Target, the flagellar secretion chaperone FliS from Halanaerobiales (possibly one domain of it): MRKKGAYQQYKDVQIKTANQGKLLLMLYQGCIKFLGLAIKCINDKDFEGANNYLQRARKVINELMSSLNMQQGGEIAENLAMLYEYMNHQLIQANIHKDTEKIKFVKKLLLQLLEAWQEIINGSNTEENIDTNLSINI
Starting binder, a nanobody of 116 residues: EVKLVESGGGLVQPGGSLRLSCAASGSTSSFLAMGWYRQTPGKQRDLVADIFPLGLTNYGDSVKGRFTISRDNTKNTVYLQMNSLKPEDTAVYYCYGIIQVTDQYWGQGTQVTVSS

The two are predicted to dock like this:
């Protein structure tokens, strides 16, 4: 019973329905894909392509940020908003400086978040221990 | 204003352990991220570890599995547990922090020396 209550609290931050959960995962996966393509473009000296993929990635991050339930999400929503804003800033700087290390760092953060969201959406058994690698209960 | 103060450095034998602490003062805002870089003479600072909200962490390749970063948000303090220390870990360890999105702050550094 407490396990479902905790999952519902986290779902209230950004997903309330199965359709919203599926969309959230697709947005994360799409963003991660665009970041990978941007890295490849920079390595190939295709800076116009890199700019296009980084702009697409930032649009996804902005959609994720705008979909946060700041009124009901509490500290989790605030932490996610701070993370998304940080990622957005890092990708702007990465595009200016063609810095693939900043892109890789943002991609790593998104992969960690994606893994946590997949567990929440798939009804993982992690709520038996509230302390996870992502420490969602801050 | 904002100050980061490291502690816990020192001399330790190979295979030993140290726990570094970094306490932040002078800030009214929570840190987005806190962490550690290290520097040997003549080289640039290398990422050791950092911790972001929701428990997101990053480690340098050379310290993975040996070092553990943790954070006490109620005290604005970050800790670095360093196990299985090697002579190659000898460096000045700098605490750093990010407030909001863009404001980065650095401590003065604490020396860690691993030798027999």
């Amino acid at each position: 019973m407490r396990k479902k209550g905790a999952y519902q609290q986290y779902k209230d931050v950004q997903i309330k329905t199965a359709n919203q959960g599926k969309l959230l995962l697709m947005l994360y996966q799409g963003c991660i894909k665009f970041l990978g393509l941007a890295i490849k473009c920079i390595n190939d000296k295709d800076f116009e392509g890199a700019n296009n993929y980084l702009q697409r990635a930032r649009k996804v991050i902005n959609e994720l940020m705008s979909s946060l339930n700041m009124q009901q999400g509490g500290e989790i929503a605030e932490n996610l908003a701070m993370l998304y804003e940080y990622m957005n800033h890092q990708l702007i700087q990465a595009n200016i400086h063609k810095d693939t290390e900043k892109i890789k760092f943002v991609k790593k953060l998104l992969l960690q978040l994606l893994e946590a969201w997949q567990e929440i959406i798939n009804g993982s058994n992690t709520e038996e221990n509230i302390d996870t690698n992502l420490s969602i209960n801050i | 204003e904002v100050k980061l103060v490291e502690s816990g450095g020192g001399l330790v034998q190979p295979g030993g352990s140290l726990r570094l602490s970094c306490a932040a003062s002078g800030s009214t805002s929570s840190f987005l991220a806190m962490g550690w870089y290290r520097q040997t003479p003549g080289k640039q600072r290398d990422l050791v570890a950092d911790i972001f909200p929701l428990g997101l962490t990053n480690y340098g390749d050379s310290v993975k599995g040996r070092f553990t970063i943790s954070r006490d948000n109620t005290k604005n303090t970050v800790y670095l547990q360093m196990n299985s220390l090697k002579p190659e870990d000898t460096a000045v360890y700098y605490c750093y922090g990010i407030i909001q999105v863009t404001d980065q702050y650095w401590g003065q550094g604490t020396q860690v020396t691993v030798s027999s």

The site considered here is a helical face of the target. It offers greasy and aromatic side chains (Y7, I76, L80, M82, L83, Y86, F105, L109, L113), polar ones (N79, H89, Q112), the acids E75, E78 and E85, and the base K108. Residues are numbered sequentially along each chain, not by an antibody scheme. Structures and rankings alike are computed, and no experiment stands behind them. Whether any of these designs really binds is unknown. The starting binder, the first parent, has no pose that the model trusts, so its contacts cannot be read.

What happens when the parent takes L32Y/V101L, which puts a tyrosine in CDR1 and a longer greasy chain in CDR3?

Result: The mutant ranks worse, and the parent stays. Neither the old side chains nor the new ones have a dependable placement against the target. The contacts therefore cannot explain the drop, and the two substitutions cannot be judged separately.

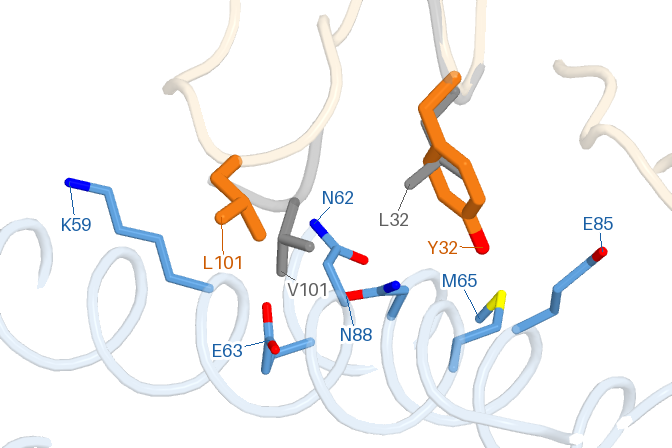
Close-up of L32Y/V101L, the old binder laid onto the new pose, with old side chains gray, new ones orange and target residues, including E85 and N88, blue. Only one of the repeated predictions is pictured each time, with dashes for its possible hydrogen bonds; the discussion ignores those that don't recur across predictions.

L54 sits in CDR2. What does L54H do, trading a greasy side chain for a polar aromatic ring?

Result: The substitution is predicted to be harmful, and the parent is kept. No reliable pose exists before or after, so no contact accounts for the loss. One possible reason is that histidine's polarity suits this position less well than leucine's greasy surface.

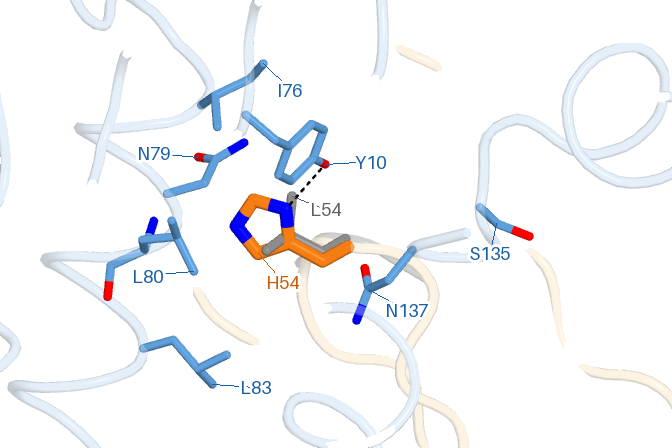
Close-up of L54H with target residues including N79, L80 and L83.

S30 is a small polar residue in CDR1. Does S30K, which adds a long, positively charged side chain, change the prediction?

Result: It is predicted to be harmless, ranking about level with the parent, which does not change. The model trusts no pose for either version, so it is unclear whether the new charge finds a partner on the target.

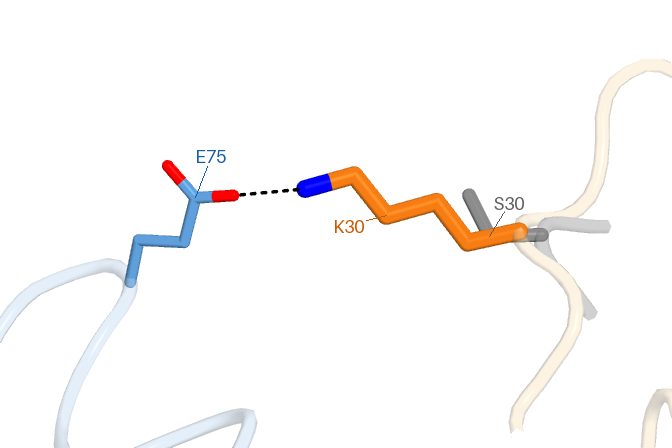
Close-up of S30K with target residue E75.

N58 lies near the end of CDR2. How does the design respond to N58E, which swaps a neutral amide for a negative charge?

Result: The modelled interaction gets weaker, and the mutant is dropped. The added charge may be unwelcome, but with no trusted pose on either side of the change, the contacts cannot confirm it.

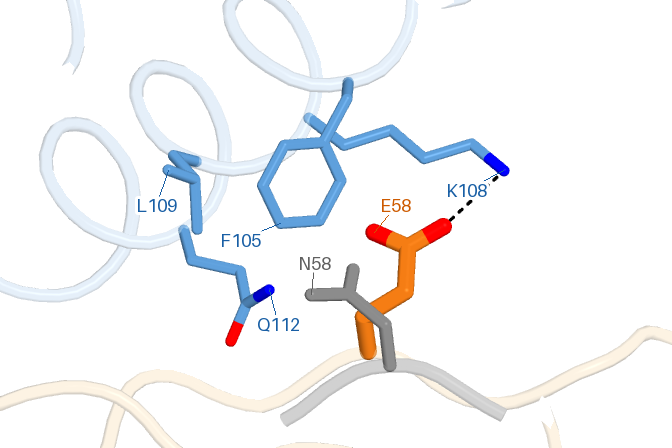
Close-up of N58E with target residues F105, K108, L109 and Q112.

Now two substitutions come together, F31W/P53V. One enlarges an aromatic in CDR1, and the other replaces a CDR2 proline with valine. Better or worse?

Result: The pair is predicted to boost binding, and the mutant becomes the parent. V53 now rests against the target's N79, while W31 makes no steady contact with the target. The visible gain is thus at V53, but the pair was tried together, so the credit cannot be divided.

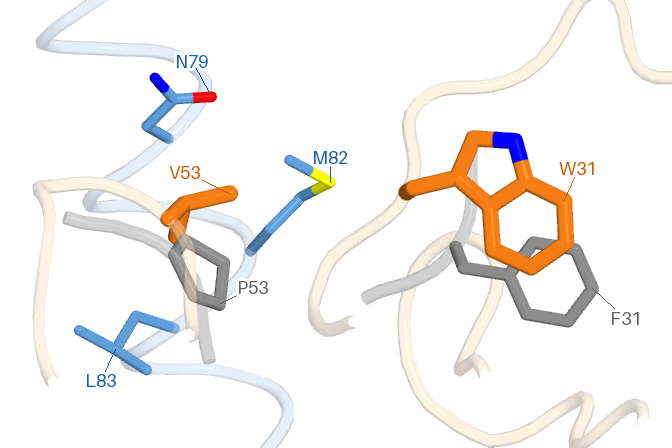
Close-up of F31W/P53V with target residues N79, M82 and L83.

In this parent, the binder's L56 nestles among the target's L83, L109, Q112 and L113, and its N58 lies against F105. What does L56F/N58G do?

Result: It is predicted to diminish binding by a wide margin, so the parent stays. The model no longer offers a dependable pose, and both sets of contacts go. Glycine has no side chain to offer F105, which may contribute, but the share owed to each substitution is unknown.

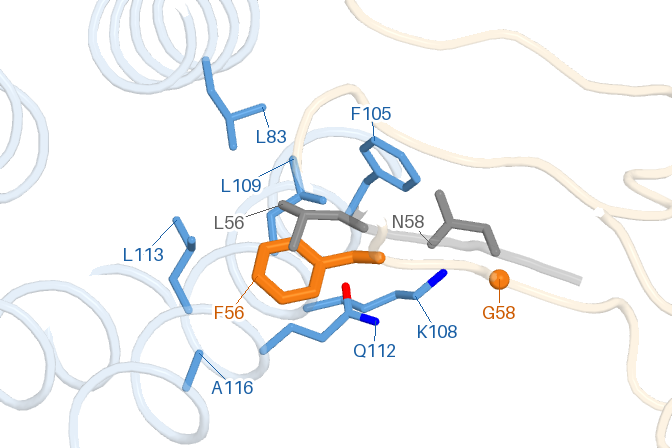
Close-up of L56F/N58G with target residues including L83, F105, L109 and L113.

F52, in CDR2, is surrounded by the target's L83, Y86, F105 and L109, while T102, in CDR3, touches H89. Can the design absorb F52R/T102Q?

Result: No, the mutant ranks far worse and is set aside. Neither new side chain has a trusted placement. Arginine's charge probably sits poorly where an aromatic ring had greasy neighbors, though T102Q may also play a part.

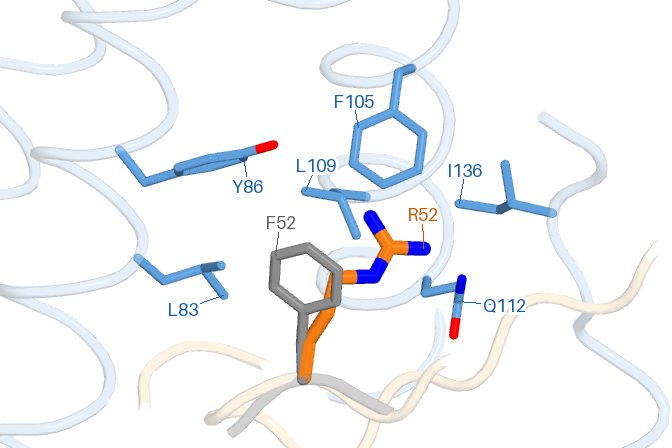
Close-up of F52R, the variant laid onto the earlier design's pose, with target residues including L83, Y86, F105 and L109.

V101, in CDR3, contacts the target's E85 and Y86. What follows from V101P?

Result: The modelled interaction gets stronger, and the mutant is the new parent. P101 keeps the contact with Y86, gives up E85 and gains H89. Trading an acidic neighbor for a second ring-bearing one may suit a greasy side chain, which would fit the improvement.

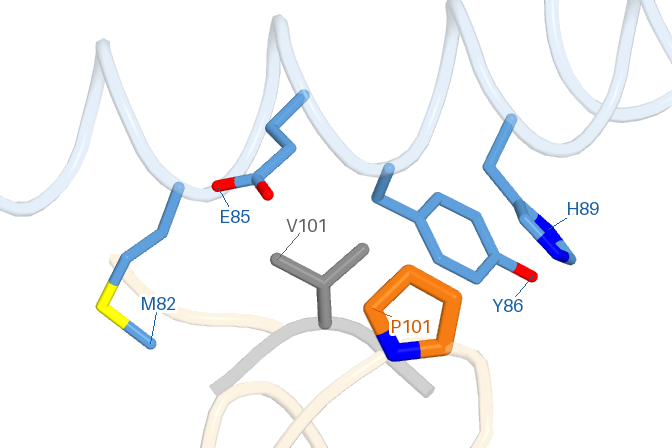
Close-up of V101P with target residues M82, E85, Y86 and H89.

The binder's V53 now touches the target's N79 and L83, and N58 still lies against F105. What does V53T/N58L do, making one position more polar and the other greasier?

Result: This mutant is predicted to be much poorer, and the parent holds. The trusted pose disappears, along with the contacts at both positions. Threonine is close to valine in size but more polar, which may not suit a spot beside L83. Still, the pair does not show which substitution does the damage.

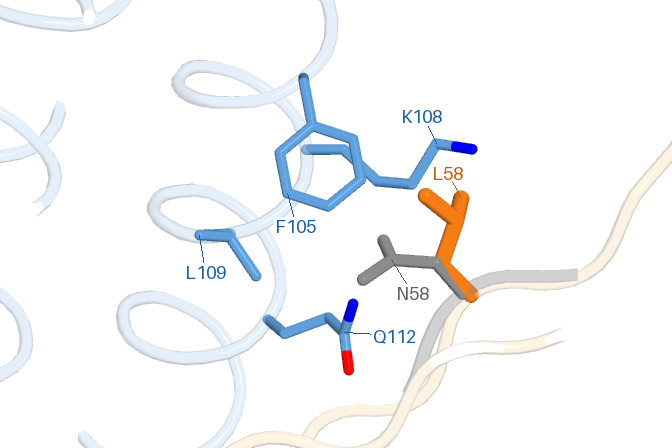
Close-up of N58L, the variant laid onto the earlier design's pose, with target residues F105, K108, L109 and Q112.

L54 reaches the target's N79, L80 and L83. Is L54T, a smaller and more polar side chain, an acceptable stand-in?

Result: It is predicted to be severely harmful, and the parent remains. T54 still touches the same three target residues, but the neighboring V53 loses L83. Threonine probably offers less greasy surface to L80 and L83, so keeping the same partners does not mean keeping the same quality of contact.

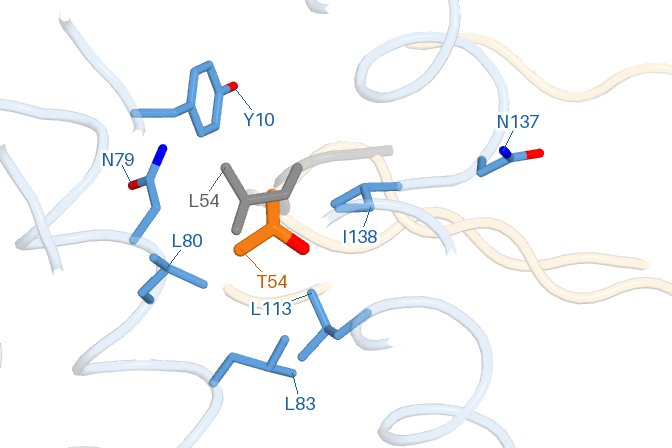
Close-up of L54T with target residues including N79, L80 and L83.

With N58 beside the target's F105, might N58W, a large aromatic, make more of that ring?

Result: The modelled interaction becomes far weaker, and the substitution is not carried forward. W58 has no dependable placement, and the contact with F105 is gone. Tryptophan is much bulkier than asparagine, so lack of room is a plausible reason. Here the substitution stands alone, so the loss belongs to it.

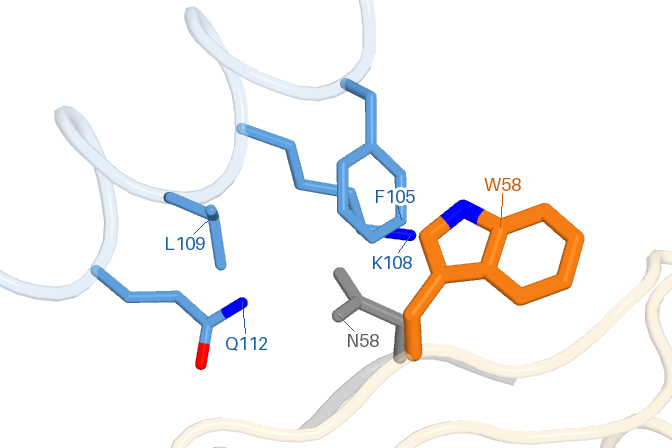
Close-up of N58W with target residues F105, K108, L109 and Q112.

What if V53P puts the original proline back into the current parent?

Result: The mutant ranks worse, and valine stays. P53 still meets the target's N79 and L83, but L32, over in CDR1, loses its own contact with L83. That lost contact may explain the decline. In this parent, at least, valine is predicted to be the better choice.

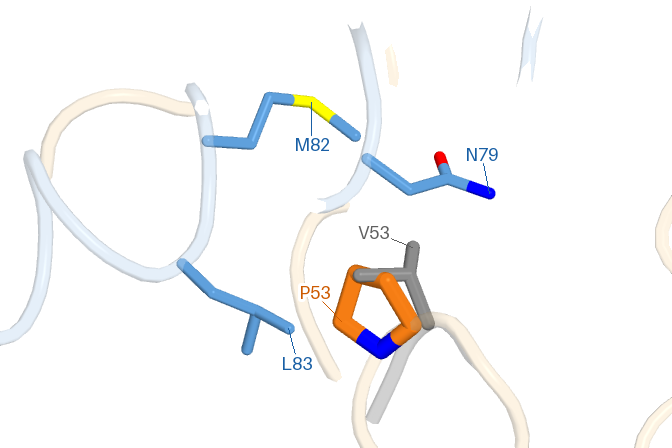
Close-up of V53P with target residues N79, M82 and L83.

L32 touches the target's M82, L83 and Y86. Does L32I, which keeps the size and greasiness but moves the branch, matter?

Result: It is predicted to be harmless, with a ranking about equal to the parent's, and the parent is unchanged. I32 keeps only M82 of the three partners. The contacts alone would suggest a loss, so they do not explain this result.

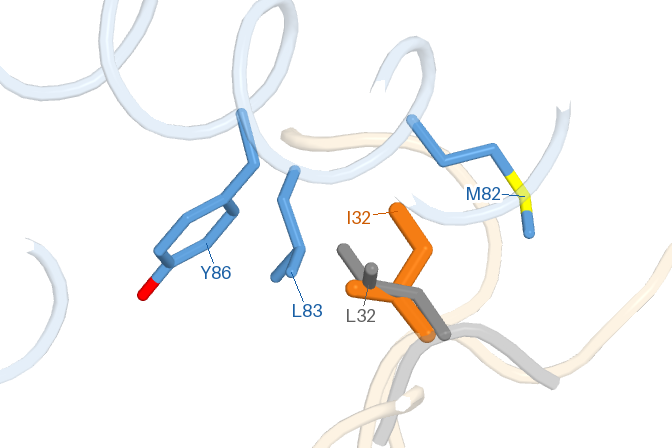
Close-up of L32I with target residues M82, L83 and Y86.

F52I/L54Y changes two CDR2 residues at the heart of the contact. F52 meets the target's L83, Y86, F105 and L109, and L54 meets N79, L80 and L83. How does the mutant fare?

Result: It is predicted to diminish binding greatly, and the parent stays. Neither I52 nor Y54 has a trusted position. Isoleucine is greasy but lacks the aromatic ring, which may matter beside Y86 and F105, but L54Y could be equally to blame.

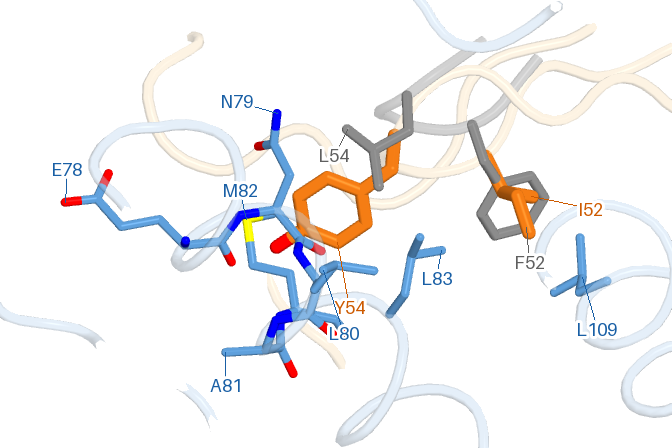
Close-up of F52I/L54Y, the variant laid onto the earlier design's pose, with target residues including N79, L80, L83 and L109.

The same two positions change again in F52T/L54R, this time to a small polar side chain and a charged one. What is the prediction?

Result: The mutant ranks far below the parent and is discarded. The pose is no longer dependable, and the contacts of F52 and L54 vanish with it. Polarity and charge probably suit the greasy residues L80, L83 and L109 badly, but the two effects cannot be told apart.

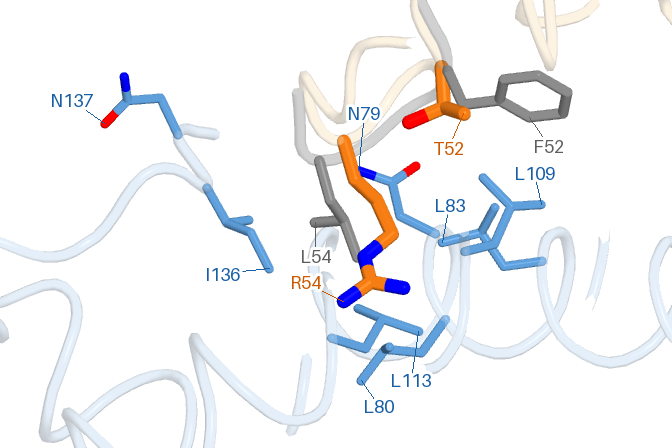
Close-up of F52T/L54R, the variant laid onto the earlier design's pose, with target residues including N79, L80, L83 and L109.

V53I adds a single carbon to V53, which touches the target's N79 and L83. Is a little more grease a benefit?

Result: No, it is predicted to be strongly harmful, and valine is retained. I53 keeps both partners and even adds M82, so the contacts do not explain the fall. The extra bulk may strain the fit, but that is only a guess.

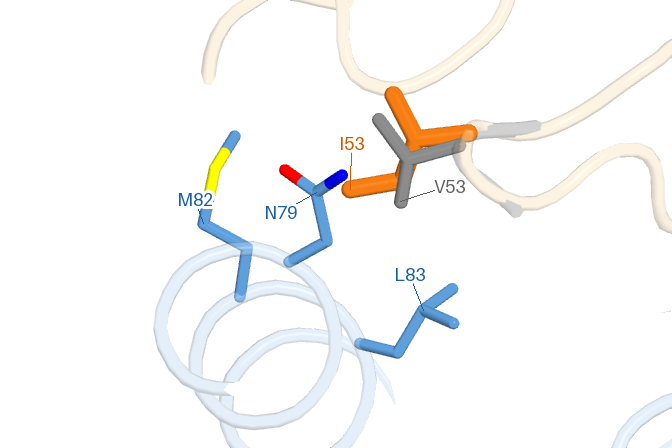
Close-up of V53I with target residues N79, M82 and L83.

S30K returns, now in a parent that has a readable pose, where S30 only grazes the target's M82. Does it behave as before?

Result: This time it is predicted to be helpful, and the mutant becomes the parent. K30 forms a salt bridge with the target's E75 and a hydrogen bond to N79, and it also lies against M82. Opposite charges attract, so the pairing with E75 is a likely source of the gain.

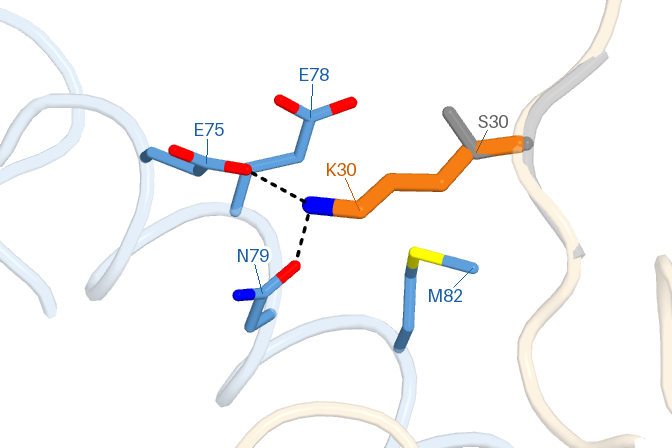
Close-up of S30K with target residues E75, E78, N79 and M82.

That last mutant is the overall best. It carries S30K, F31W, P53V and V101P, ranks far better than the starting binder, and has a predicted interface that the model trusts.

Final binder: EVKLVESGGGLVQPGGSLRLSCAASGSTSKWLAMGWYRQTPGKQRDLVADIFVLGLTNYGDSVKGRFTISRDNTKNTVYLQMNSLKPEDTAVYYCYGIIQPTDQYWGQGTQVTVSS

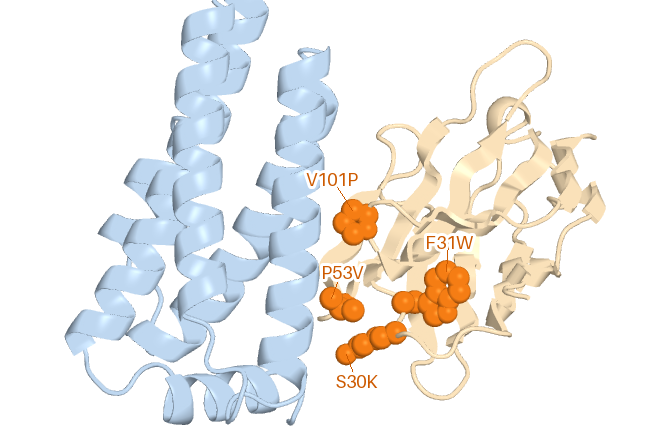
The whole final complex, target pale blue and binder pale orange, with the side chains that differ from the start as orange spheres.

What does this target want from a binder? The predictions favor a greasy CDR2 set against its helices. Position 54 wants leucine: histidine and threonine each rank worse alone, and tyrosine and arginine fail in pairs. Position 52 appears to want phenylalanine, beside Y86 and F105. Arginine, isoleucine and threonine all do much worse there, though never tested alone. L56 fills a greasy patch around L83, L109 and L113, but its one replacement came with a change at N58, so its own weight is uncertain.

Position 53 favors valine. Proline and isoleucine each rank worse in its place, and threonine fails alongside N58L. N58 is best left as asparagine, against F105: glutamate and tryptophan each do worse alone, and glycine and leucine fail in company. T57 makes a hydrogen bond to the target's Q112 through its backbone, and was never varied.

Around this core, position 32 accepts leucine or isoleucine about equally, while tyrosine was tried only in a losing pair. Position 101 favors proline over valine, near Y86 and H89. Position 30 rewards a positive charge that can reach E75, but only once the model has a trusted pose. W31 shows no steady contact, so its value remains open.

The predictions advise against polar or charged side chains in the greasy center, and against extra bulk at positions 53 and 58. They also show that a matching contact list does not guarantee an equal ranking, and that a substitution with no effect in one parent may deserve a second look in another.